# A nanobody against a cystatin-like protein, substitution by substitution

The surface this nanobody covers is one face of a helix, together with a neighboring loop and strand, on a cystatin-like protein from the nasuta subgroup. Lysine and arginine side chains lie here among hydrophobic ones. All the structures and binding effects described below are computer predictions, not measurements.

The target, possibly one domain of a larger protein: MVAIKLLFLTIFTLVNLSNGKPRLLKGHEHYAAKTRFLHALRYVAAVGGPKYKVSSIGAVSNEIRFGSLDIYDVDLFIGTPKPVQQCQVKIWSRPWKPGSGINIKISCDGTLEFETDY

The starting nanobody: QVQLVESGGGLVQPGGSLRLSCAASGFDFDIYNMAWFRQAPGKEREGVSWLDPFGESATYVDSVKDRFTISRHNANNTVYLQMNMLKPEDTAIYYCAASSSPEDVRDEEDYSYWGQGTQVTVSS

A model of the two together, with the target as the first chain:
């Protein structure tokens, strides 16, 4: 739990203040975002949410929206690898909020599948 | 193409050491739990060691605890098994395996990708 808070605090300092358009994450920022994503999926499973396995992690973008919002394009599945669902996972970090200040939303094939606060 | 390729096996005397390597390709290694399993002649394959994607949580079957060490180097897509104080009972084919499960899974059925195995023989 504490490690996830520390990881998300660094998101806020990496984002340029560029008129609110999402910025594609590359290099070490993309690697750091993958780490936050893995922790988020493990948390979702731990609180009784879906136990998604990852087929692939695609583009990751970041946007400033009263906090830091990471948007992950990912292919996920449960059980066997088929059928794979095309998902967008949103991790919204507002470190000044009580608790961790993190909201996680998982939408697959256009449908909100799970949401939790952390 | 997903590949896991084990190396570093061989013949060693009791009390000796070996370091196994497993080179991964064709999947995003950084997000996978990695594990070593082994199968001795005439026995079922059993788990030996398990490591989370972050390299932070390592576990071992009791019979190898304090003798074997699992580690990973994500920049090189490689997982290792350092085997010390080897005993004849450690003689087996050792397999590398990978799972993207969001849980600390230990059972053979939870692992999606497998190597071909490397033979370790501990004999006087």
């Amino acid at each position: 739990m504490v490690a996830i808070k520390l990881l998300f605090l660094t998101i806020f300092t990496l984002v340029n203040l560029s008129n609110g358009k999402p910025r594609l994450l590359k290099g070490h920022e993309h690697y750091a975002a993958k780490t936050r994503f893995l922790h988020a999926l493990r948390y979702v499973a731990a609180v009784g949410g879906p136990k998604y396995k990852v087929s692939s992690i695609g583009a990751v973008s970041n946007e400033i929206r009263f906090g830091s919002l990471d948007i992950y394009d990912v292919d996920l599945f449960i059980g066997t690898p088929k059928p794979v669902q095309q998902c967008q996972v949103k991790i919204w970090s507002r470190p000044w909020k009580p608790g961790s200040g993190i909201n996680i939303k998982i939408s697959c094939d256009g449908t909100l599948e799970f949401e939790t606060d952390y | 193409q997903v590949q896991l390729v084990e190396s570093g096996g061989g013949l060693v005397q009791p009390g000796g050491s070996l370091r196994l390597s497993c080179a991964a390709s064709g999947f995003d290694f950084d997000i996978y739990n990695m594990a070593w399993f082994r199968q001795a002649p005439g026995k079922e394959r059993e788990g030996v060691s398990w490591l989370d994607p972050f390299g932070e949580s390592a576990t071992y079957v009791d019979s190898v605890k304090d003798r074997f060490t699992i580690s990973r180097h994500n920049a090189n897509n490689t997982v290792y098994l350092q085997m010390n104080m080897l005993k004849p009972e450690d003689t087996a084919i050792y397999y590398c395996a990978a799972s993207s499960s969001p849980e600390d899974v230990r059972d053979e059925e939870d692992y999606s990708y497998w190597g071909q195995g490397t033979q370790v023989t501990v004999s006087s």

Residues are numbered sequentially along each chain, without an antibody numbering scheme. The target's helix contributes Y31, K34, T35, L38, H39, L41, R42 and A45, the loop K51 and Y52, and the strand K53, V54 and I57. Each mutant is made from, and compared with, the baseline, meaning the best design so far.

## I31W

The predicted verdict on I31W is a greatly impaired binder. In the baseline, I31 of CDR1 nestles against the target's L38, V54 and I57, a hydrophobic patch where helix meets strand. With tryptophan, the complex can no longer be modelled reliably. The indole is also hydrophobic, but probably too bulky for this space.

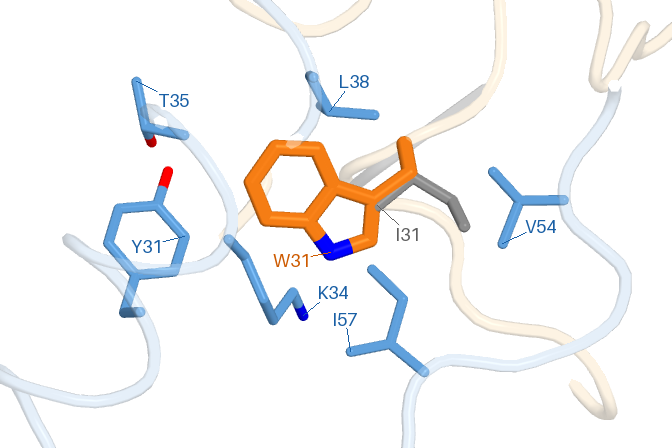
I31W overlaid on the baseline's pose near target residues L38, V54 and I57, with the old side chain gray, the new one orange and the target blue. Throughout, dashed lines are the polar contacts of just the one model drawn; the text goes by what most predictions agree on, which may be fewer bonds.

## S101D

Relative to the baseline, S101D weakens the predicted association with the target. S101 in CDR3 only grazes the target's R42 and K53. An aspartate might seem a natural partner for these basic residues, yet the mutant has no dependable placement. Such light contacts do not explain the loss.

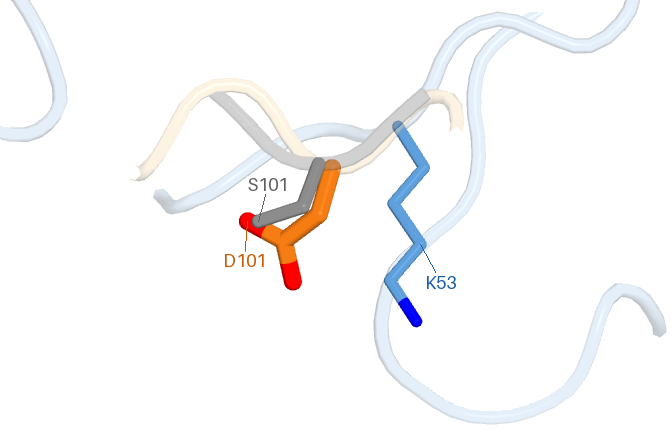
S101D superimposed on the baseline's pose, beside the target's K53.

## S100T

In mutant S100T, predicted target binding is enhanced. S100 in CDR3 hydrogen bonds to the backbone of the target's V54. Threonine keeps that bond and adds packing against the same valine. Its extra methyl group likely supplies nonpolar contact while leaving the hydroxyl available. S100T joins the baseline.

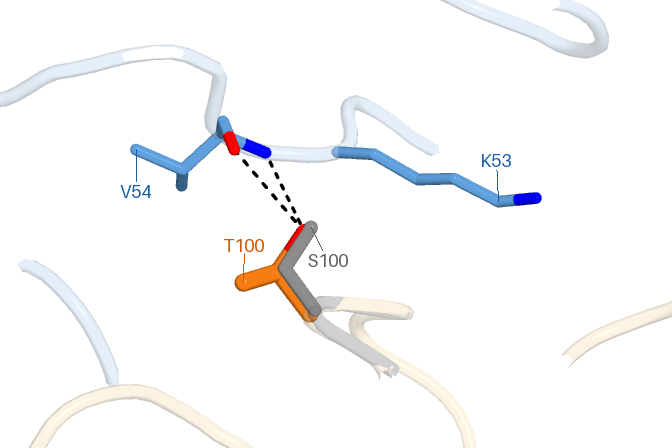
S100T with the target's K53 and V54.

## P102I

The P102I variant comes out as a much poorer binder in the predictions. P102 in CDR3 rests against L41, R42 and A45 on the target's helix and K51 and Y52 in its loop. Isoleucine leaves the binding arrangement uncertain. Proline's compact ring may fit this niche and brace CDR3 in a way a branched chain cannot.

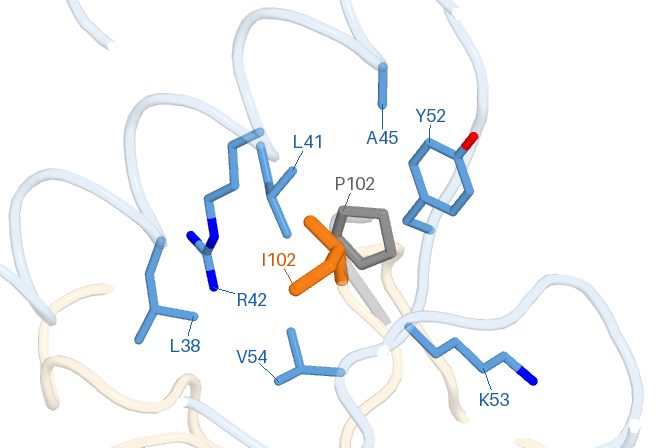
P102I among target residues including L41, R42, A45 and Y52.

## D28K/I31M

Against the baseline, D28K/I31M sharply weakens the modelled association. Both positions are in CDR1, where D28 forms a salt bridge with the target's K34 and I31 covers its hydrophobic patch. The mutant yields no trustworthy complex. Lysine could repel K34, and flexible methionine could fit the patch less snugly, but their effects cannot be separated here.

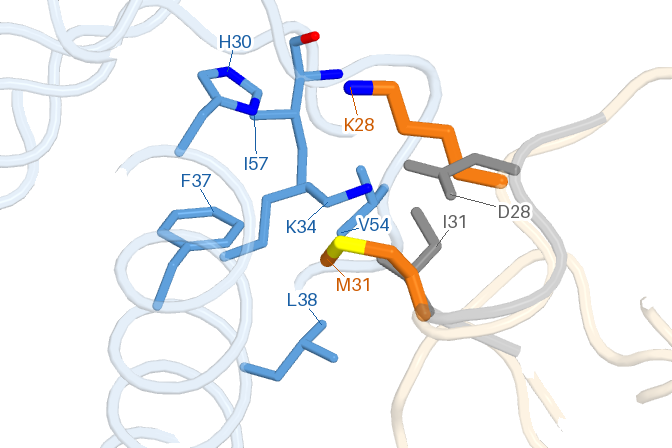
D28K/I31M overlaid on the baseline's pose, near the target's K34, L38, V54 and I57.

## D28W

With D28W, computed target binding is greatly diminished. Tryptophan replaces the binder's carboxylate with a large neutral ring that cannot form a salt bridge to the target's K34, and no reliable binding mode emerges. Lost charge, added bulk or both could be responsible.

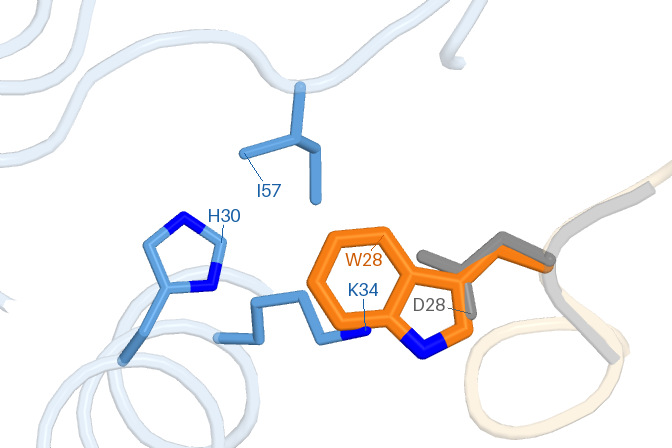
D28W superimposed on the baseline's pose, with the target's H30, K34 and I57.

## D30L/D110Y

For D30L/D110Y, the prediction is a severely impaired binder. D30 in CDR1 lies against the target's Y31, while D110 in CDR3 brushes its K53. The mutant's position on the target is unresolved. Both substitutions trade a small acid for a larger, greasier side chain near a basic surface, and either might do the damage.

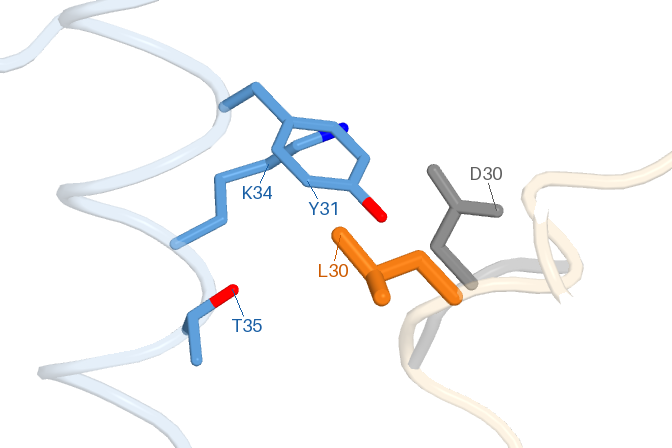
The D30L substitution beside the target's Y31, K34 and T35.

## D28G/D104Q

Compared with the baseline, D28G/D104Q is predicted to weaken the association substantially. The binder's D28 pairs with the target's K34, and D104 in CDR3 pairs with its R42. Neither glycine nor glutamine can sustain a salt bridge, and the modelled complex becomes unreliable. Lost electrostatic attraction is a plausible cause, though each substitution's share is unknown.

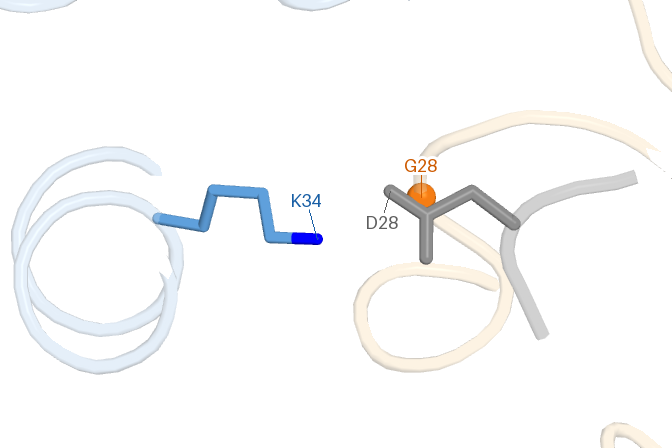
The D28G substitution next to the target's K34.

## N33I

Mutant N33I shows a steep fall in expected target binding. N33 in CDR1 hydrogen bonds to the target's R42. Isoleucine is similar in size but has no polar group to accept a bond from arginine, and the mutant finds no convincing position. This spot appears to need a polar partner.

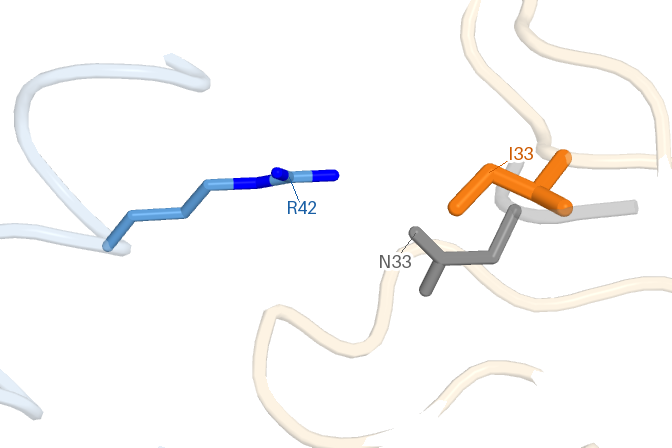
N33I with the target's R42.

## S101Y

The computed verdict on S101Y is a far weaker binder. The binder's serine makes only glancing contact with the target's R42 and K53, and with tyrosine the docking is uncertain. The ring may crowd its neighbors. Since the much smaller aspartate also loses ground, bulk may be only part of the explanation.

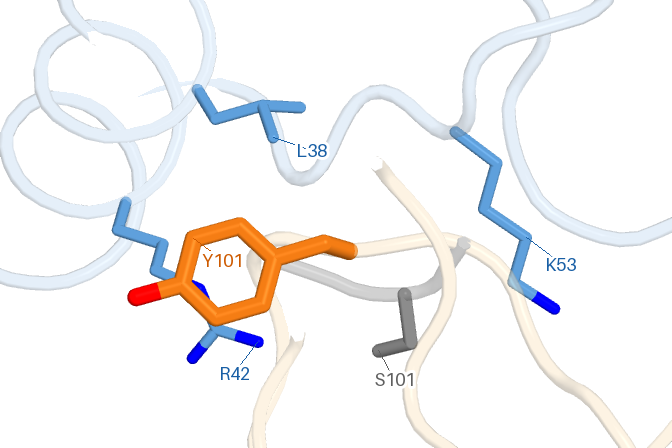
S101Y overlaid on the baseline's pose, near the target's L38, R42 and K53.

## D28S

Relative to the baseline, D28S greatly weakens the predicted association. Serine is small and polar but cannot replace the binder's salt bridge to the target's K34, and no credible complex results. Unlike tryptophan, it adds no bulk. What every replacement at this position shares is the loss of negative charge, so the charge is probably what matters.

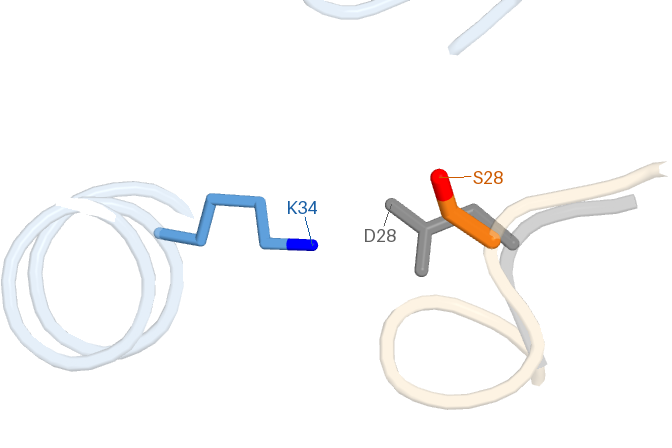
D28S beside the target's K34.

## D30S/A58T

In mutant D30S/A58T, modelled target binding is enhanced. At position 30 of the binder, serine keeps the contact with the target's Y31 and adds a hydrogen bond to its K34. Position 58 in CDR2 has no consistent contact as either alanine or threonine.

The new bond is a possible explanation, but an indirect effect of A58T cannot be excluded. Taken with the leucine mutant, the result suggests that position 30 can do without a charge if it stays small and polar. Both substitutions enter the baseline.

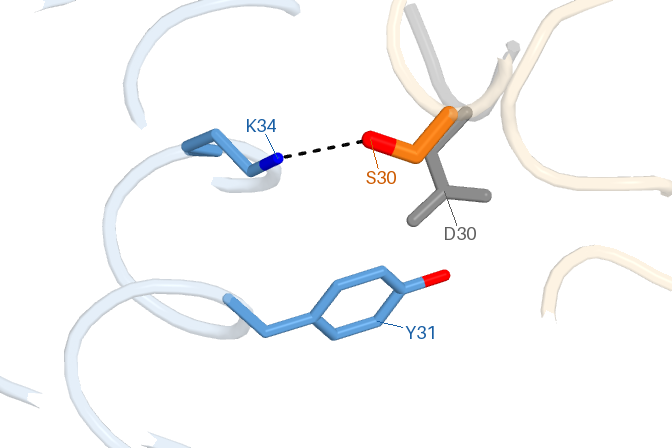
The D30S substitution with the target's Y31 and K34.

## F54S

F54S is predicted to make a much worse binder. F54 in CDR2 lies across the target's helix, touching T35, L38, H39 and R42. Serine is too small to cover that surface, and the mutant cannot be placed with any assurance. The loss of broad nonpolar contact is the likely cause.

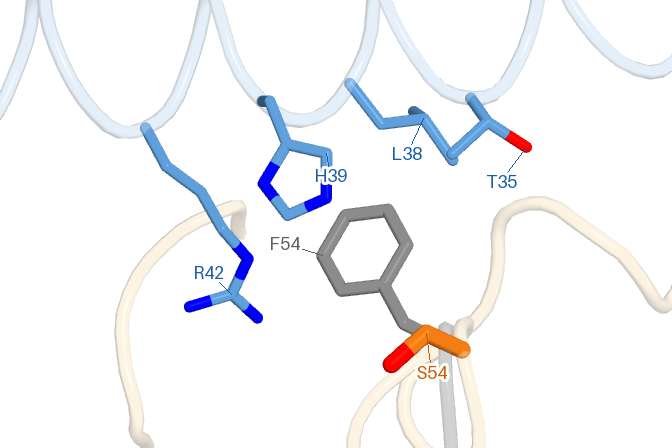
F54S superimposed on the baseline's pose, facing the target's T35, L38, H39 and R42.

## T100Y

Against the baseline, T100Y strongly weakens the computed association. The binder's T100 both touches the target's V54 and hydrogen bonds to its backbone. With tyrosine, the binding geometry is in doubt. It still offers a hydroxyl, but at the end of a large ring, probably too far out to serve where serine and threonine fit.

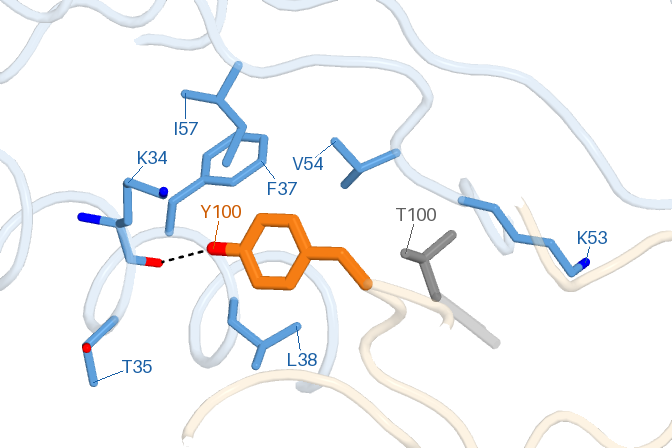
T100Y among target residues including L38, K53, V54 and I57.

## S99D

With S99D, expected target binding is enhanced. S99 in CDR3 has no lasting contact with the target, whereas aspartate lies against the target's K53 and forms a salt bridge with it. The gain likely comes from giving an underused position a charge that complements its neighbor. S99D is carried into the baseline.

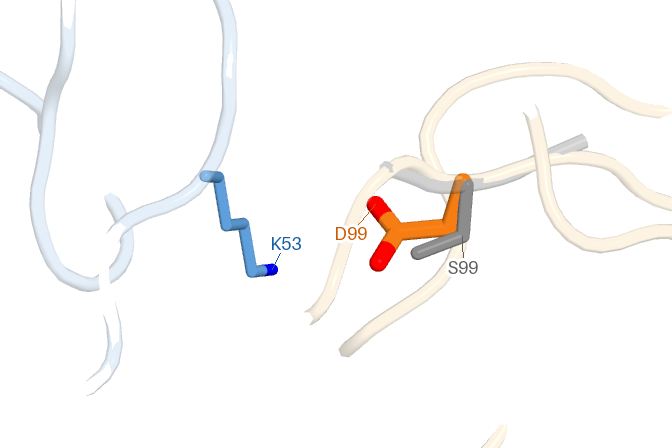
S99D next to the target's K53.

## S101A

The modelled verdict on S101A is a greatly impaired binder. In the current baseline, the binder's S101 hydrogen bonds to the target's R42 through its backbone. Alanine has the same backbone, yet gives no reliable complex, so that contact alone does not explain the result. With aspartate and tyrosine also faring poorly, serine's small hydroxyl side chain may help shape CDR3.

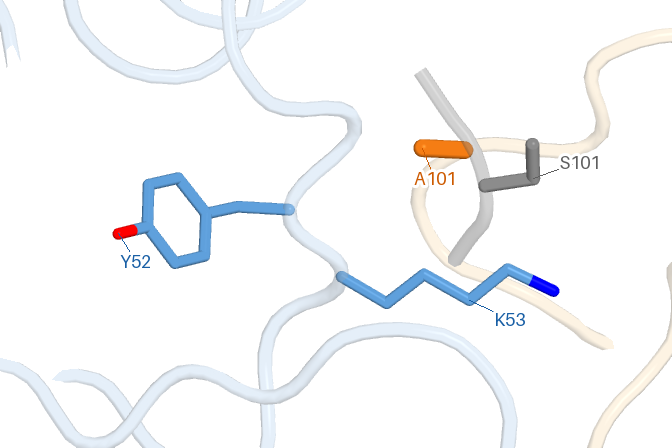
S101A near the target's Y52 and K53.

## T100R

Relative to the baseline, T100R drastically weakens the predicted association. Threonine's packing and backbone hydrogen bond at the target's V54 give way to an ill-defined complex. Arginine is long and brings positive charge to an already basic surface. Together with tyrosine, it suggests that this binder position has room only for a short side chain.

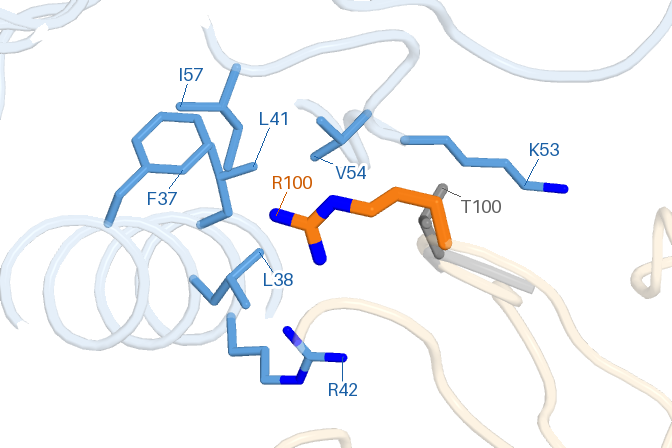
T100R overlaid on the baseline's pose, with target residues including L38, R42, K53 and V54.

## F54Y

In mutant F54Y, computed target binding is greatly diminished. The binder's tyrosine still contacts the target's T35, L38 and H39 and gains a hydrogen bond to H39, but it loses phenylalanine's contact with R42. Accommodating the hydroxyl may shift the ring, although these modest changes do not fully explain so large a drop. An added hydrogen bond is no guarantee of a better design.

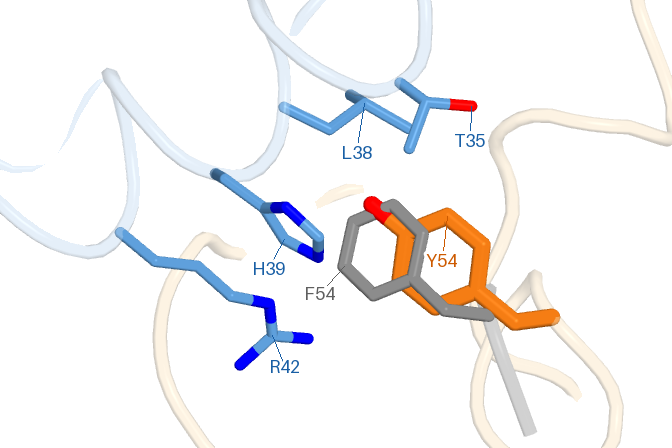
F54Y against the target's T35, L38, H39 and R42.

## The final design

The best design carries D30S/A58T/S99D/S100T. It is predicted to bind far better than the starting nanobody, and its interface is modelled with confidence.

Its sequence: QVQLVESGGGLVQPGGSLRLSCAASGFDFSIYNMAWFRQAPGKEREGVSWLDPFGESTTYVDSVKDRFTISRHNANNTVYLQMNMLKPEDTAIYYCAADTSPEDVRDEEDYSYWGQGTQVTVSS

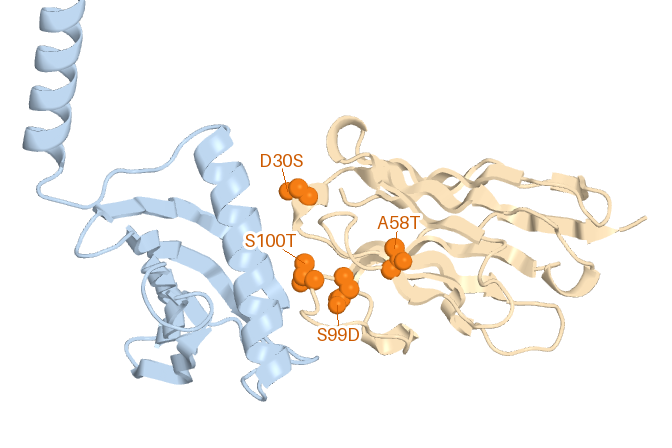
The final complex, with the target pale blue, the binder pale orange and the side chains that differ from the start as orange spheres.

## What this target wants from a binder

The predictions favor acidic and polar partners placed precisely against the target's basic residues. The binder's D28 and S30 engage the target's K34, D99 pairs with its K53, and E103 with its K51. The target's R42 hydrogen bonds to the binder's N33 and to the backbone of S101. Negative charge does not help everywhere: aspartate is favored at binder positions 28 and 99, but not at 101.

The nonpolar surface appears to call for a close match in shape. The binder's I31 covers the target's L38 and V54, F54 lies across the helix with P53 alongside, and P102 fills the niche between helix and loop. At binder position 100, the predictions prefer threonine, which combines a hydrogen bond with packing at the target's V54.

On the binder, the changes to avoid are removing the charge at 28, making 33 hydrophobic, and putting large side chains at 31 or 100. F54, S101 and P102 are best left alone, since every replacement tried, even tyrosine for F54 and alanine for S101, lowers predicted binding. The modelled gains come from small polar or acidic side chains that add a contact while keeping the existing ones.